Mutating a minibinder against an SseB C-terminal domain protein

A methionine on one of the target's strands lay in the middle of the binding site, where a helix and a strand of the binder both reached it. The target was a bacterial SseB protein C-terminal domain-containing protein, possibly one domain of the whole, and the binder was a 65-residue minibinder. All structures and outcomes here came from computer prediction, and none was measured in an experiment.

Target sequence: MANEQNFLDDPRPEGRQPIPPGHIPLLEAIFSQTPEVEMVLAFTVRAEGVMQSDATFGIWLREDMAHEDKLETMRQLAQAFHVIVEPNYYLDLMLVSPRDRALWQMAVENGDIIYVREEEAVAQQLEQIFQQPPIADEERDIEVMRVL

Starting binder: MELRELLDEAGVDYDRFIEKVEEIFREYADISDQDVIFFYKGFLIEFLADGRIYVEYNGEEVQIR

Predicted complex (target, then binder):
């Protein structure tokens, strides 16, 4: 009747395992073969320098696309990812708006850029996004230190 | 159609899904002033800037907030 596997489903926790190094070139190939993709960010904490599978991939698509075309592109990327990663782990995808400066600042400060289609164009775009003078680092650091 | 029916169709546990949605909100959507669109286990999850949340699976869409 009951056994060691009993009635409790024993699902593996989602995320949090090293992404196999052999998978990274395959993921990059998906990005490079999808001309709509301008940049990919990974929002994760590296464990001992190794990207973990609980990363969320922020995808920046060309702005000259209709919204429904962006969603369809994202669905195709997710499906291509499943081919590579199943059954070993899961990857999450997020469509990132280049106009969301707060999210971009978090991504640049805390994440990894893992793919860039045109480095100069992306660098110029990021420069324009942050072209307003950043809050001075010492002023921000002072405010954070006071709160802490 | 209701969220539980979509989750049953996909074989995804309801409580685990809600926990994931709340995690995404805290980590990304709450700090954003734009719509956040997330793809998780075949679900498209839209966090609109005005606080509404939509979930889509297999062409079926429900509002959950």
């Amino acid at each position: 009747m009951a056994n060691e596997q009993n009635f409790l489903d024993d699902p593996r926790p989602e995320g949090r395992q090293p992404i196999p190094p052999g998978h990274i070139p395959l993921l990059e190939a998906i990005f490079s073969q999808t001309p709509e993709v301008e940049m990919v960010l990974a929002f994760t904490v590296r464990a001992e320098g190794v990207m973990q599978s609980d990363a969320t991939f922020g995808i920046w698509l060309r702005e000259d696309m209709a919204h429904e075309d962006k969603l369809e592109t994202m669905r195709q990327l997710a499906q291509a990812f499943h081919v590579i990663v199943e059954p070993n782990y899961y990857l999450d995808l997020m469509l990132v708006s280049p106009r969301d400066r707060a999210l971009w600042q978090m991504a640049v400060e805390n994440g990894d850029i893992i793919y860039v289609r045109e480095e100069e164009a992306v660098a110029q775009q990021l420069e324009q996004i942050f072209q307003q003078p950043p809050i001075a680092d010492e002023e921000r650091d002072i405010e954070v230190m006071r709160v802490l | 159609m209701e969220l539980r029916e979509l989750l049953d169709e996909a074989g995804v546990d309801y409580d685990r899904f809600i926990e994931k949605v709340e995690e995404i909100f805290r980590e990304y959507a709450d700090i954003s002033d734009q719509d956040v669109i997330f793809f998780y286990k075949g679900f498209l999850i839209e966090f609109l800037a005005d606080g509404r949340i939509y979930v889509e699976y297999n062409g079926e869409e429900v509002q959950i907030r």

That methionine was the target's M94. In the starting model, the binder's first strand made backbone hydrogen bonds to the target's L93 and L95, on either side of it. The binder's second helix lay against the target's F43, L103 and M106, and salt bridges joined binder K20 to target D92 and binder E56 to target R75. Each variant below was made from the best design so far and compared with it.

1. The first variant changed Y to E at position 28, in the binder's second helix. Predicted binding was greatly reduced, and the mutation was dropped. Y28 had rested against the target's F43, T56, M94, L103 and M106 and hydrogen-bonded to T56. With glutamate, the binder could not be placed reliably. The likely cause was a charged group replacing a broad ring in a mostly hydrophobic patch.

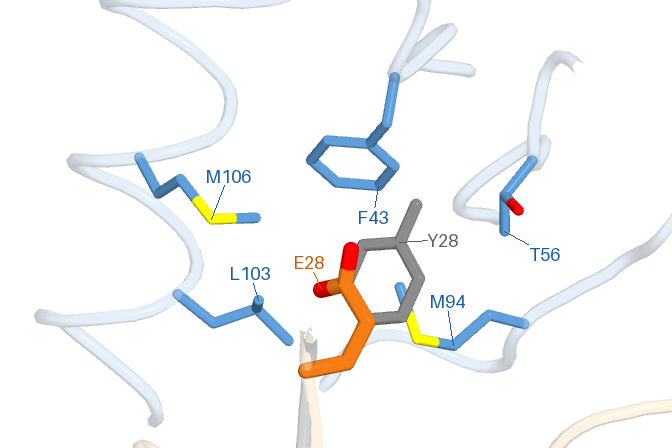
Y to E at position 28, laid onto the earlier pose by target F43, T56, M94, L103 and M106, with the old side chain gray, the new one orange and target residues blue. The close-ups each come from a single predicted structure, whose polar contacts are dashed; the text goes by what most predictions agree on, which may be fewer bonds.

2. Mutating F to I at position 38, in the first strand, left predicted binding about unchanged, so F38 stayed. The ring had touched the target's T56, D92 and M94, whereas isoleucine reached only M94. Hydrophobic contact with the methionine was apparently enough.

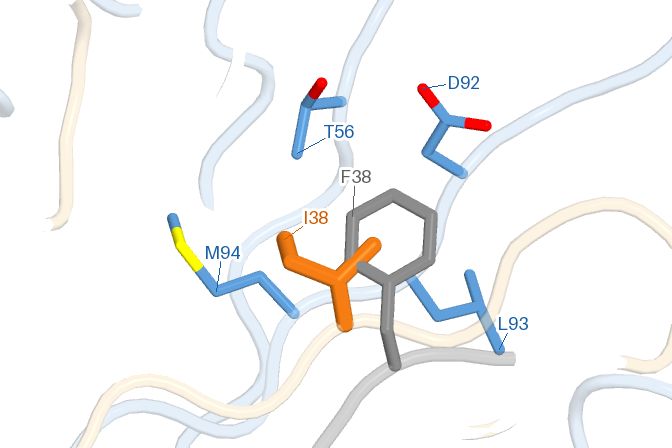
F to I at position 38, with target T56, D92, L93 and M94.

3. This variant combined F to I at position 39 with K to V at position 41. Predicted binding fell sharply, and neither was kept. F39, in the first strand, had lain against the target's M74 and R75, with its backbone bonded to L93. K41, in the following loop, had touched the target's Y90 and formed a salt bridge with its E14. The variant had no dependable pose, and the two mutations' effects could not be separated.

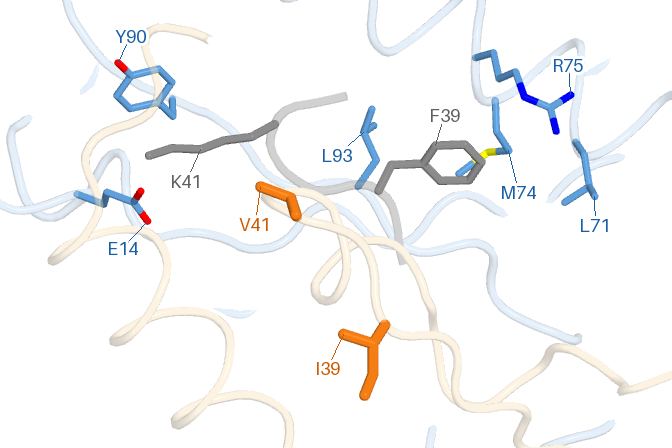
F to I at position 39 and K to V at position 41, laid onto the earlier pose by target E14, L71, M74, R75, Y90 and L93.

4. With R to E at position 16, in the second helix, predicted binding was essentially unchanged, and R16 remained. Arginine had only grazed the target's E14. Glutamate made no lasting contact, and the binder shifted. Tolerance of a charge reversal suggested that this position contributed little.

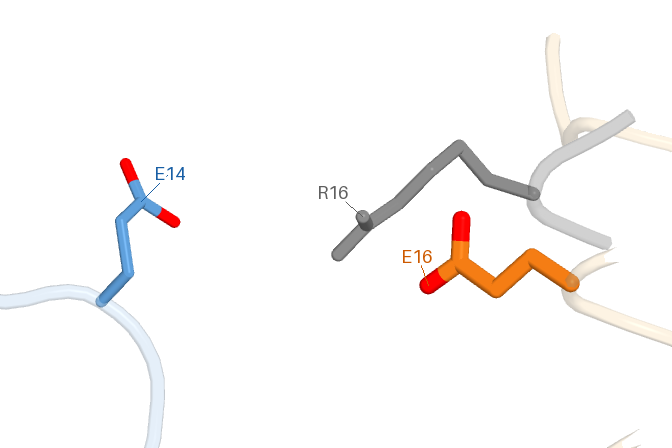
R to E at position 16, with target E14.

5. Next came E to W at position 56, in the third strand. It greatly reduced predicted binding and was discarded. E56 had formed a salt bridge with the target's R75, and the tryptophan variant gave no trustworthy complex. The lost charge pair, the added bulk or both may have been responsible.

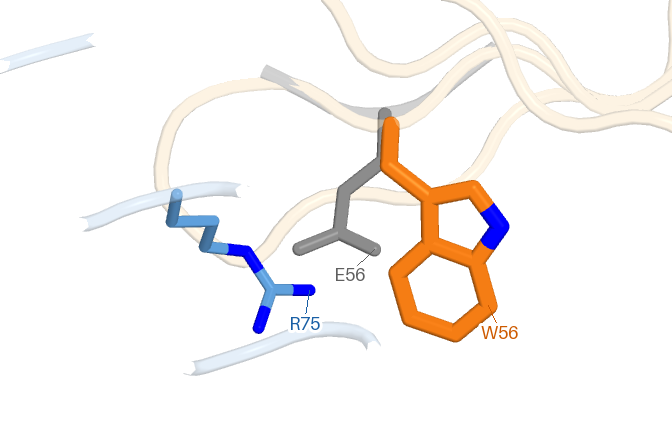
E to W at position 56, laid onto the earlier pose by target R75.

6. Changing F to Q at position 38 also caused a large reduction in predicted binding, and F38 was retained. Where the ring had covered the target's T56, D92 and M94, glutamine yielded no reliable arrangement. Since isoleucine had been tolerated, the trouble was probably a polar amide in a spot suited to a hydrophobic group.

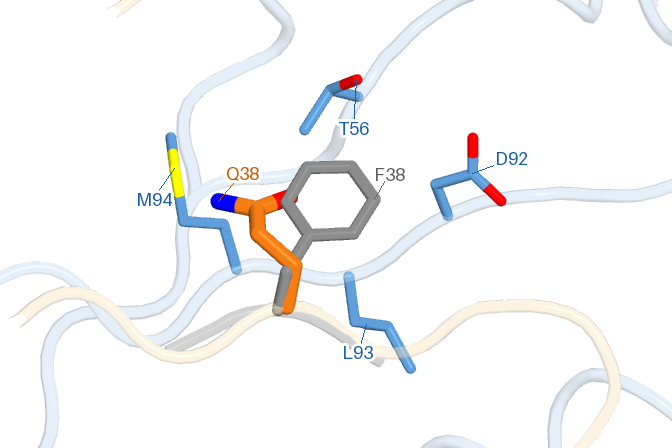
F to Q at position 38, laid onto the earlier pose by target T56, D92, L93 and M94.

7. The loop mutation K to R at position 41 improved predicted binding, and this variant became the best design so far. Arginine gave up lysine's contact and salt bridge with the target's E14, stayed against Y90 and reached F7. Its flat guanidinium group may have suited aromatic neighbors better than lysine's amine did.

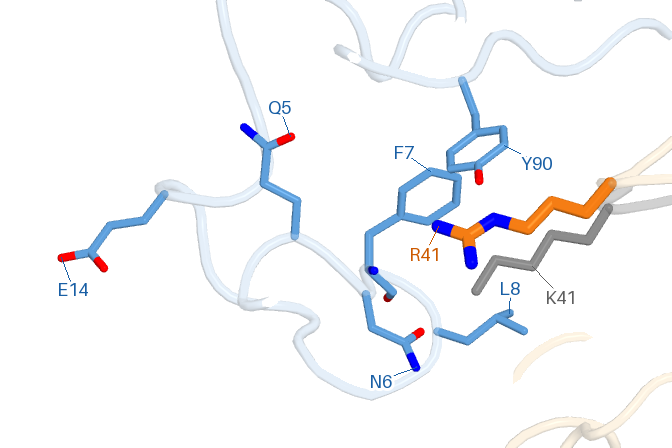
K to R at position 41, with target Q5, N6, F7, L8, E14 and Y90.

8. After S to Y at position 32, in the loop following the second helix, predicted binding was much reduced, so serine stayed. S32 had hydrogen-bonded to the target's D100. With tyrosine the binder's placement became uncertain, perhaps because so large a side chain could neither fit nor put its hydroxyl in the same spot.

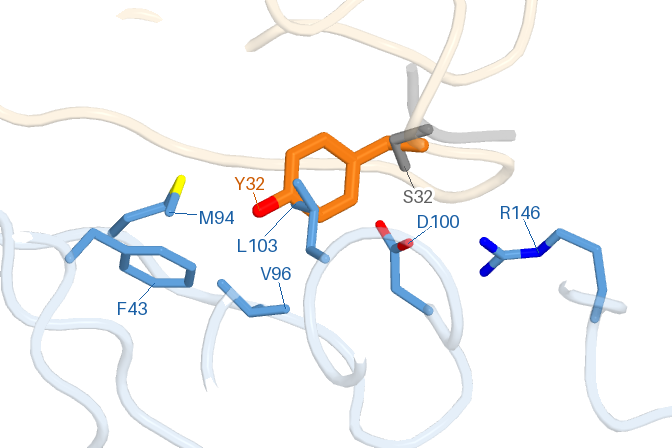
S to Y at position 32, laid onto the earlier pose by target F43, M94, V96, D100, L103 and R146.

9. Y to I at position 28 reduced predicted binding severely and was not kept. Isoleucine still touched the target's M94 and L103 but lost F43, T56 and M106, along with the hydrogen bond. The binder moved, bringing its Y40 against the target's D92 and taking its R41 off the target's F7. Being hydrophobic seemed insufficient here without the ring's reach.

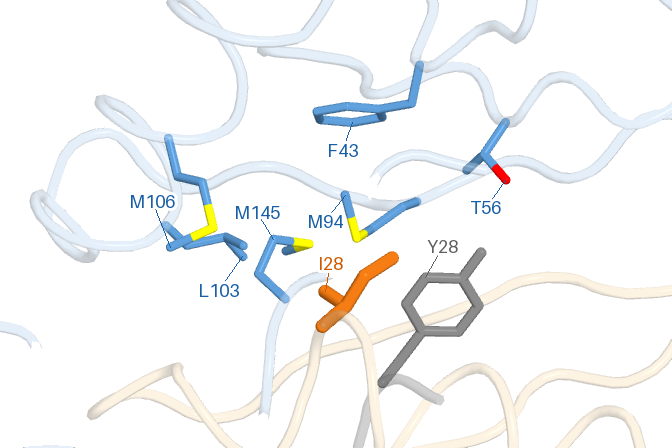
Y to I at position 28, with target F43, T56, M94, L103, M106 and M145.

10. For L to E at position 44, in the second strand, predicted binding was about unchanged, and leucine remained. L44 had touched the target's L71, while glutamate lay against the target's R75 and formed a salt bridge with it. In the shifted pose, the binder's E56 lost its own bridge to R75, and F39 lost contact with that arginine too. One charge pair seemed simply to have replaced another.

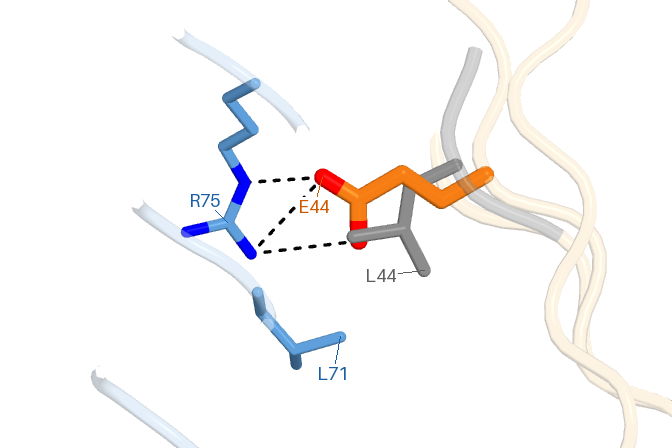
L to E at position 44, with target L71 and R75.

11. R to K at position 16 was paired with Y to A at position 28. Predicted binding dropped steeply, and both were discarded. Neither residue at position 16 held a stable contact. Alanine only brushed the target's M94 and L103, leaving the rest of tyrosine's patch, and the binder shifted, its R41 losing the target's F7. Earlier variants at both positions pointed to the missing ring, although this pair did not isolate it.

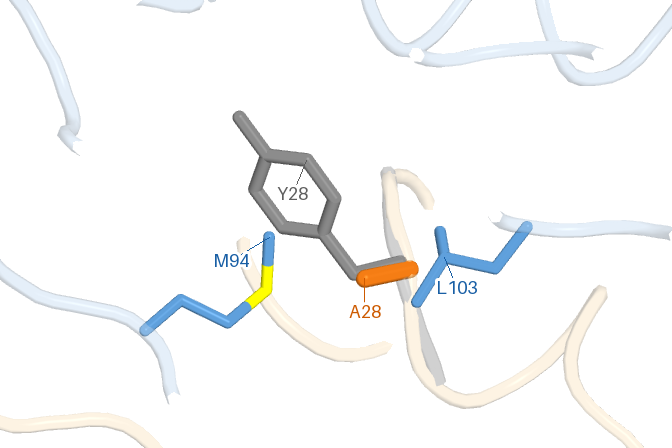
Y to A at position 28, with the old binder laid onto the new pose by target M94 and L103.

12. Q to R at position 34, in the loop before the first strand, made no appreciable difference to predicted binding, so Q34 stayed. Glutamine had touched the target's S97, R99 and D100. Arginine kept S97 and D100 but formed no salt bridge with the aspartate, which may explain why its charge brought no gain. Elsewhere, binder F39 left target R75, and binder R41 left target F7.

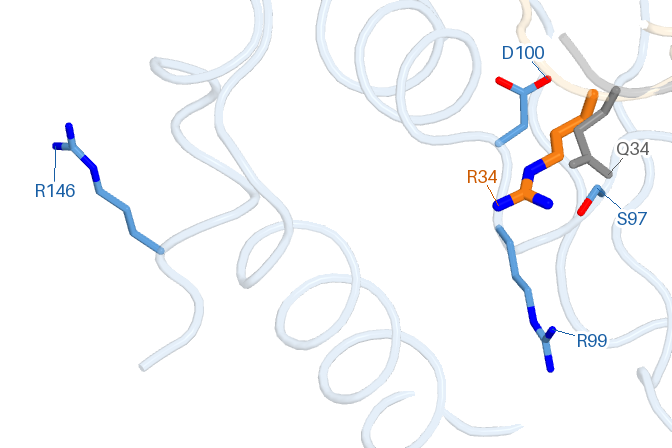
Q to R at position 34, with target S97, R99, D100 and R146.

13. I to D at position 31, at the end of the second helix, greatly reduced predicted binding and was dropped. I31 had nestled against the target's L103 and M106, and with aspartate no convincing complex emerged. Taking a carboxylate out of water to meet nonpolar side chains was probably too costly.

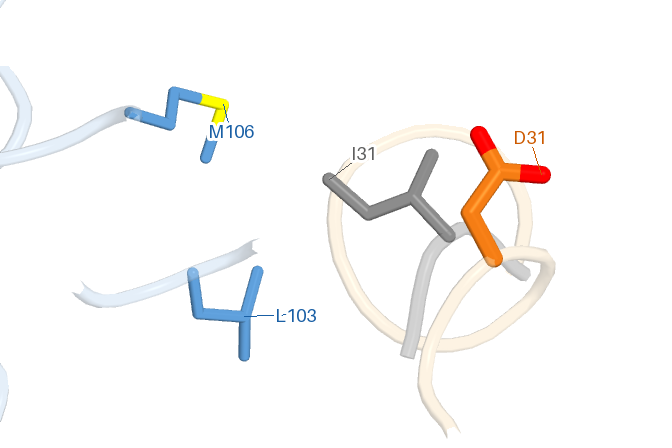
I to D at position 31, laid onto the earlier pose by target L103 and M106.

14. The next variant carried S to T at position 32 and E to K at position 56. Predicted binding was far lower, and neither went forward. No reliable pose replaced the one in which S32 had bonded to the target's D100 and E56 to its R75. Lysine could have repelled R75, and threonine's extra methyl could have crowded the loop, but neither mutation was tested alone.

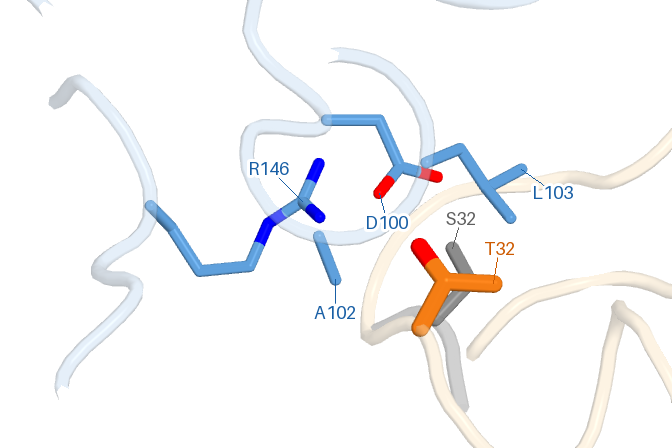
S to T at position 32, laid onto the earlier pose by target D100, A102, L103 and R146.

15. Predicted binding after E to Y at position 27, in the second helix, was nearly unchanged, and E27 remained. Both side chains merely skimmed the target's M106, so the ring apparently found little surface to cover. The binder shifted, and its R41 again came away from the target's F7.

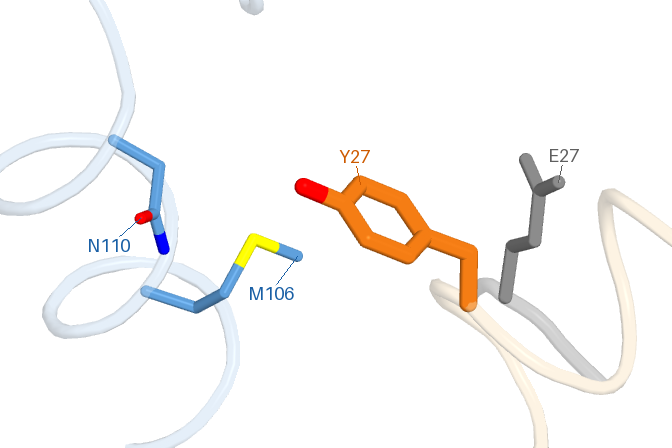
E to Y at position 27, with target M106 and N110.

16. I to V at position 37, in the first strand, left predicted binding about unchanged, and isoleucine stayed in place. Valine preserved the contacts with the target's L71 and L95 and the backbone hydrogen bond to L95. Both residues are β-branched and suit strands, and the extra carbon seemed dispensable.

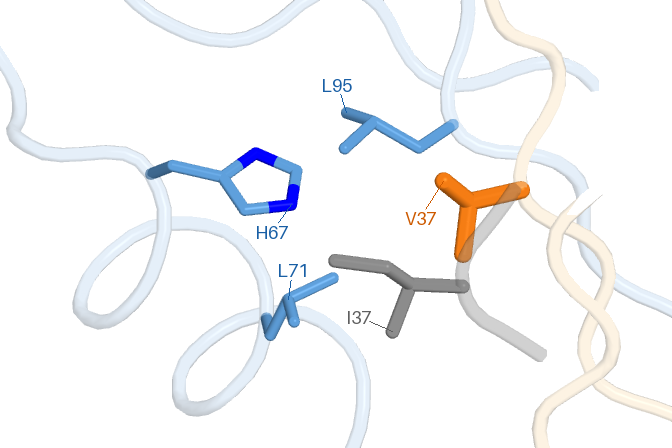
I to V at position 37, with target H67, L71 and L95.

17. With E to N at position 46, in the second strand, predicted binding improved, making this the best design so far. Glutamate had only grazed the target's H67 and L71, and asparagine made no consistent contact. The binder's Q34, F39 and R41 also lost their packing against the target's S97, L93 and F7, respectively. The contacts did not explain the gain, but they suggested that touching F7 was not essential.

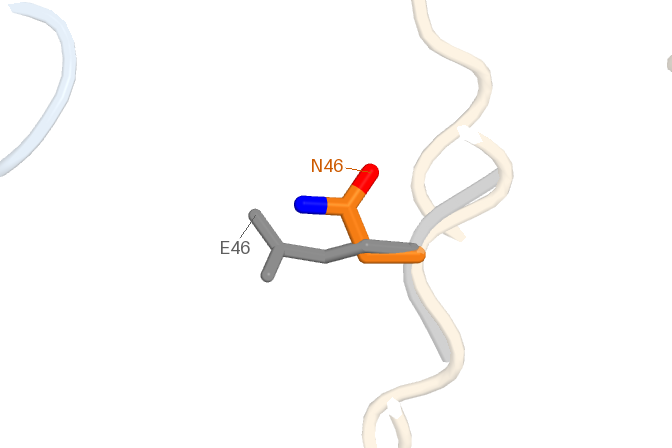
E to N at position 46, with the old binder laid onto the new pose and no target residue close enough to be drawn.

18. This variant combined I to V at position 37 with F to I at position 39. Predicted binding was improved, and both were kept. V37 held the same contacts with the target's L71 and L95. I39 retained the target's M74 and A78 and the backbone bond to L93, but no longer touched R75. Two compact β-branched residues may have seated the strand better. Valine alone had been neutral in an earlier design, but isoleucine was never tested alone, so the credit belonged to the pair. The result also cast suspicion on V41 in variant 3, though the surrounding sequence differed.

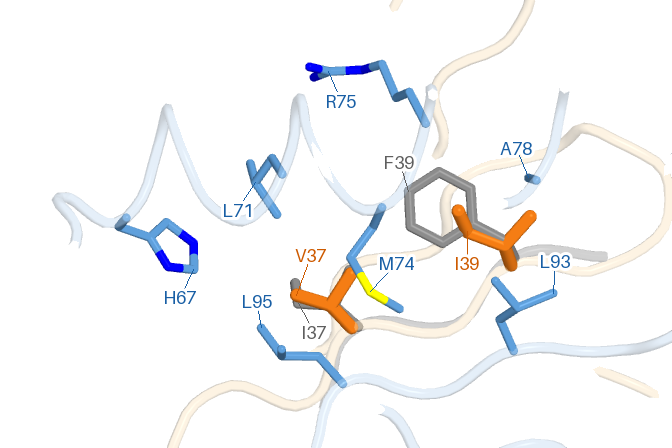
F to I at position 39 and I to V at position 37, with target H67, L71, M74, R75, A78, L93 and L95.

Variant 18 was the best design overall, with a confidently modelled interface and predicted binding greatly improved over the start. It carried I to V at position 37, F to I at position 39, K to R at position 41 and E to N at position 46.

Final binder: MELRELLDEAGVDYDRFIEKVEEIFREYADISDQDVVFIYRGFLINFLADGRIYVEYNGEEVQIR

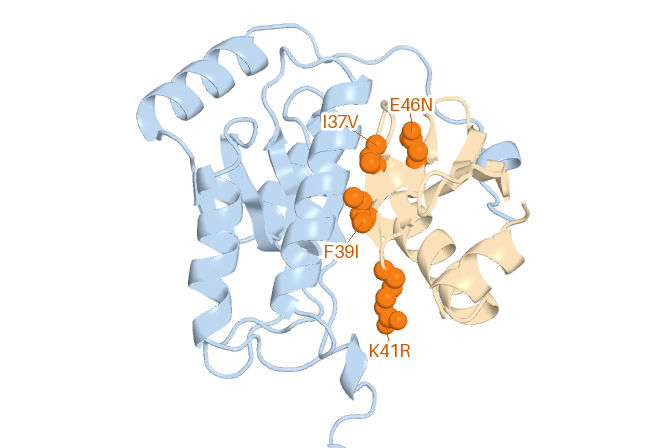
The whole final complex, with the target pale blue, the binder pale orange and the side chains that differ from the start as orange spheres.

The predictions favored a binder that paired its strand with the target's L93 and L95 and covered the hydrophobic surface around M94. Position 28 did best with tyrosine, whose ring spanned the target's F43, M94, L103 and M106. Its hydrogen bond to T56 was absent from the final model, so coverage probably mattered more. Hydrophobic side chains suited position 31, against the target's L103 and M106, and position 38, against M94. The compact pair V37 and I39 suited the surface formed by the target's L71, M74, A78 and L95.

Around that core, the predictions favored serine at position 32 beside the target's D100, arginine at 41 against Y90, an acidic partner for R75 such as E56, and, for unclear reasons, asparagine at 46. Binder K20 kept its salt bridge to target D92 but was never varied, while positions 16, 27, 34 and 44 tolerated the changes tried. The mutations to avoid, on these predictions, were a smaller side chain at 28, an acid at 28 or 31, a polar group at 38, and a bulky ring at 32 or 56.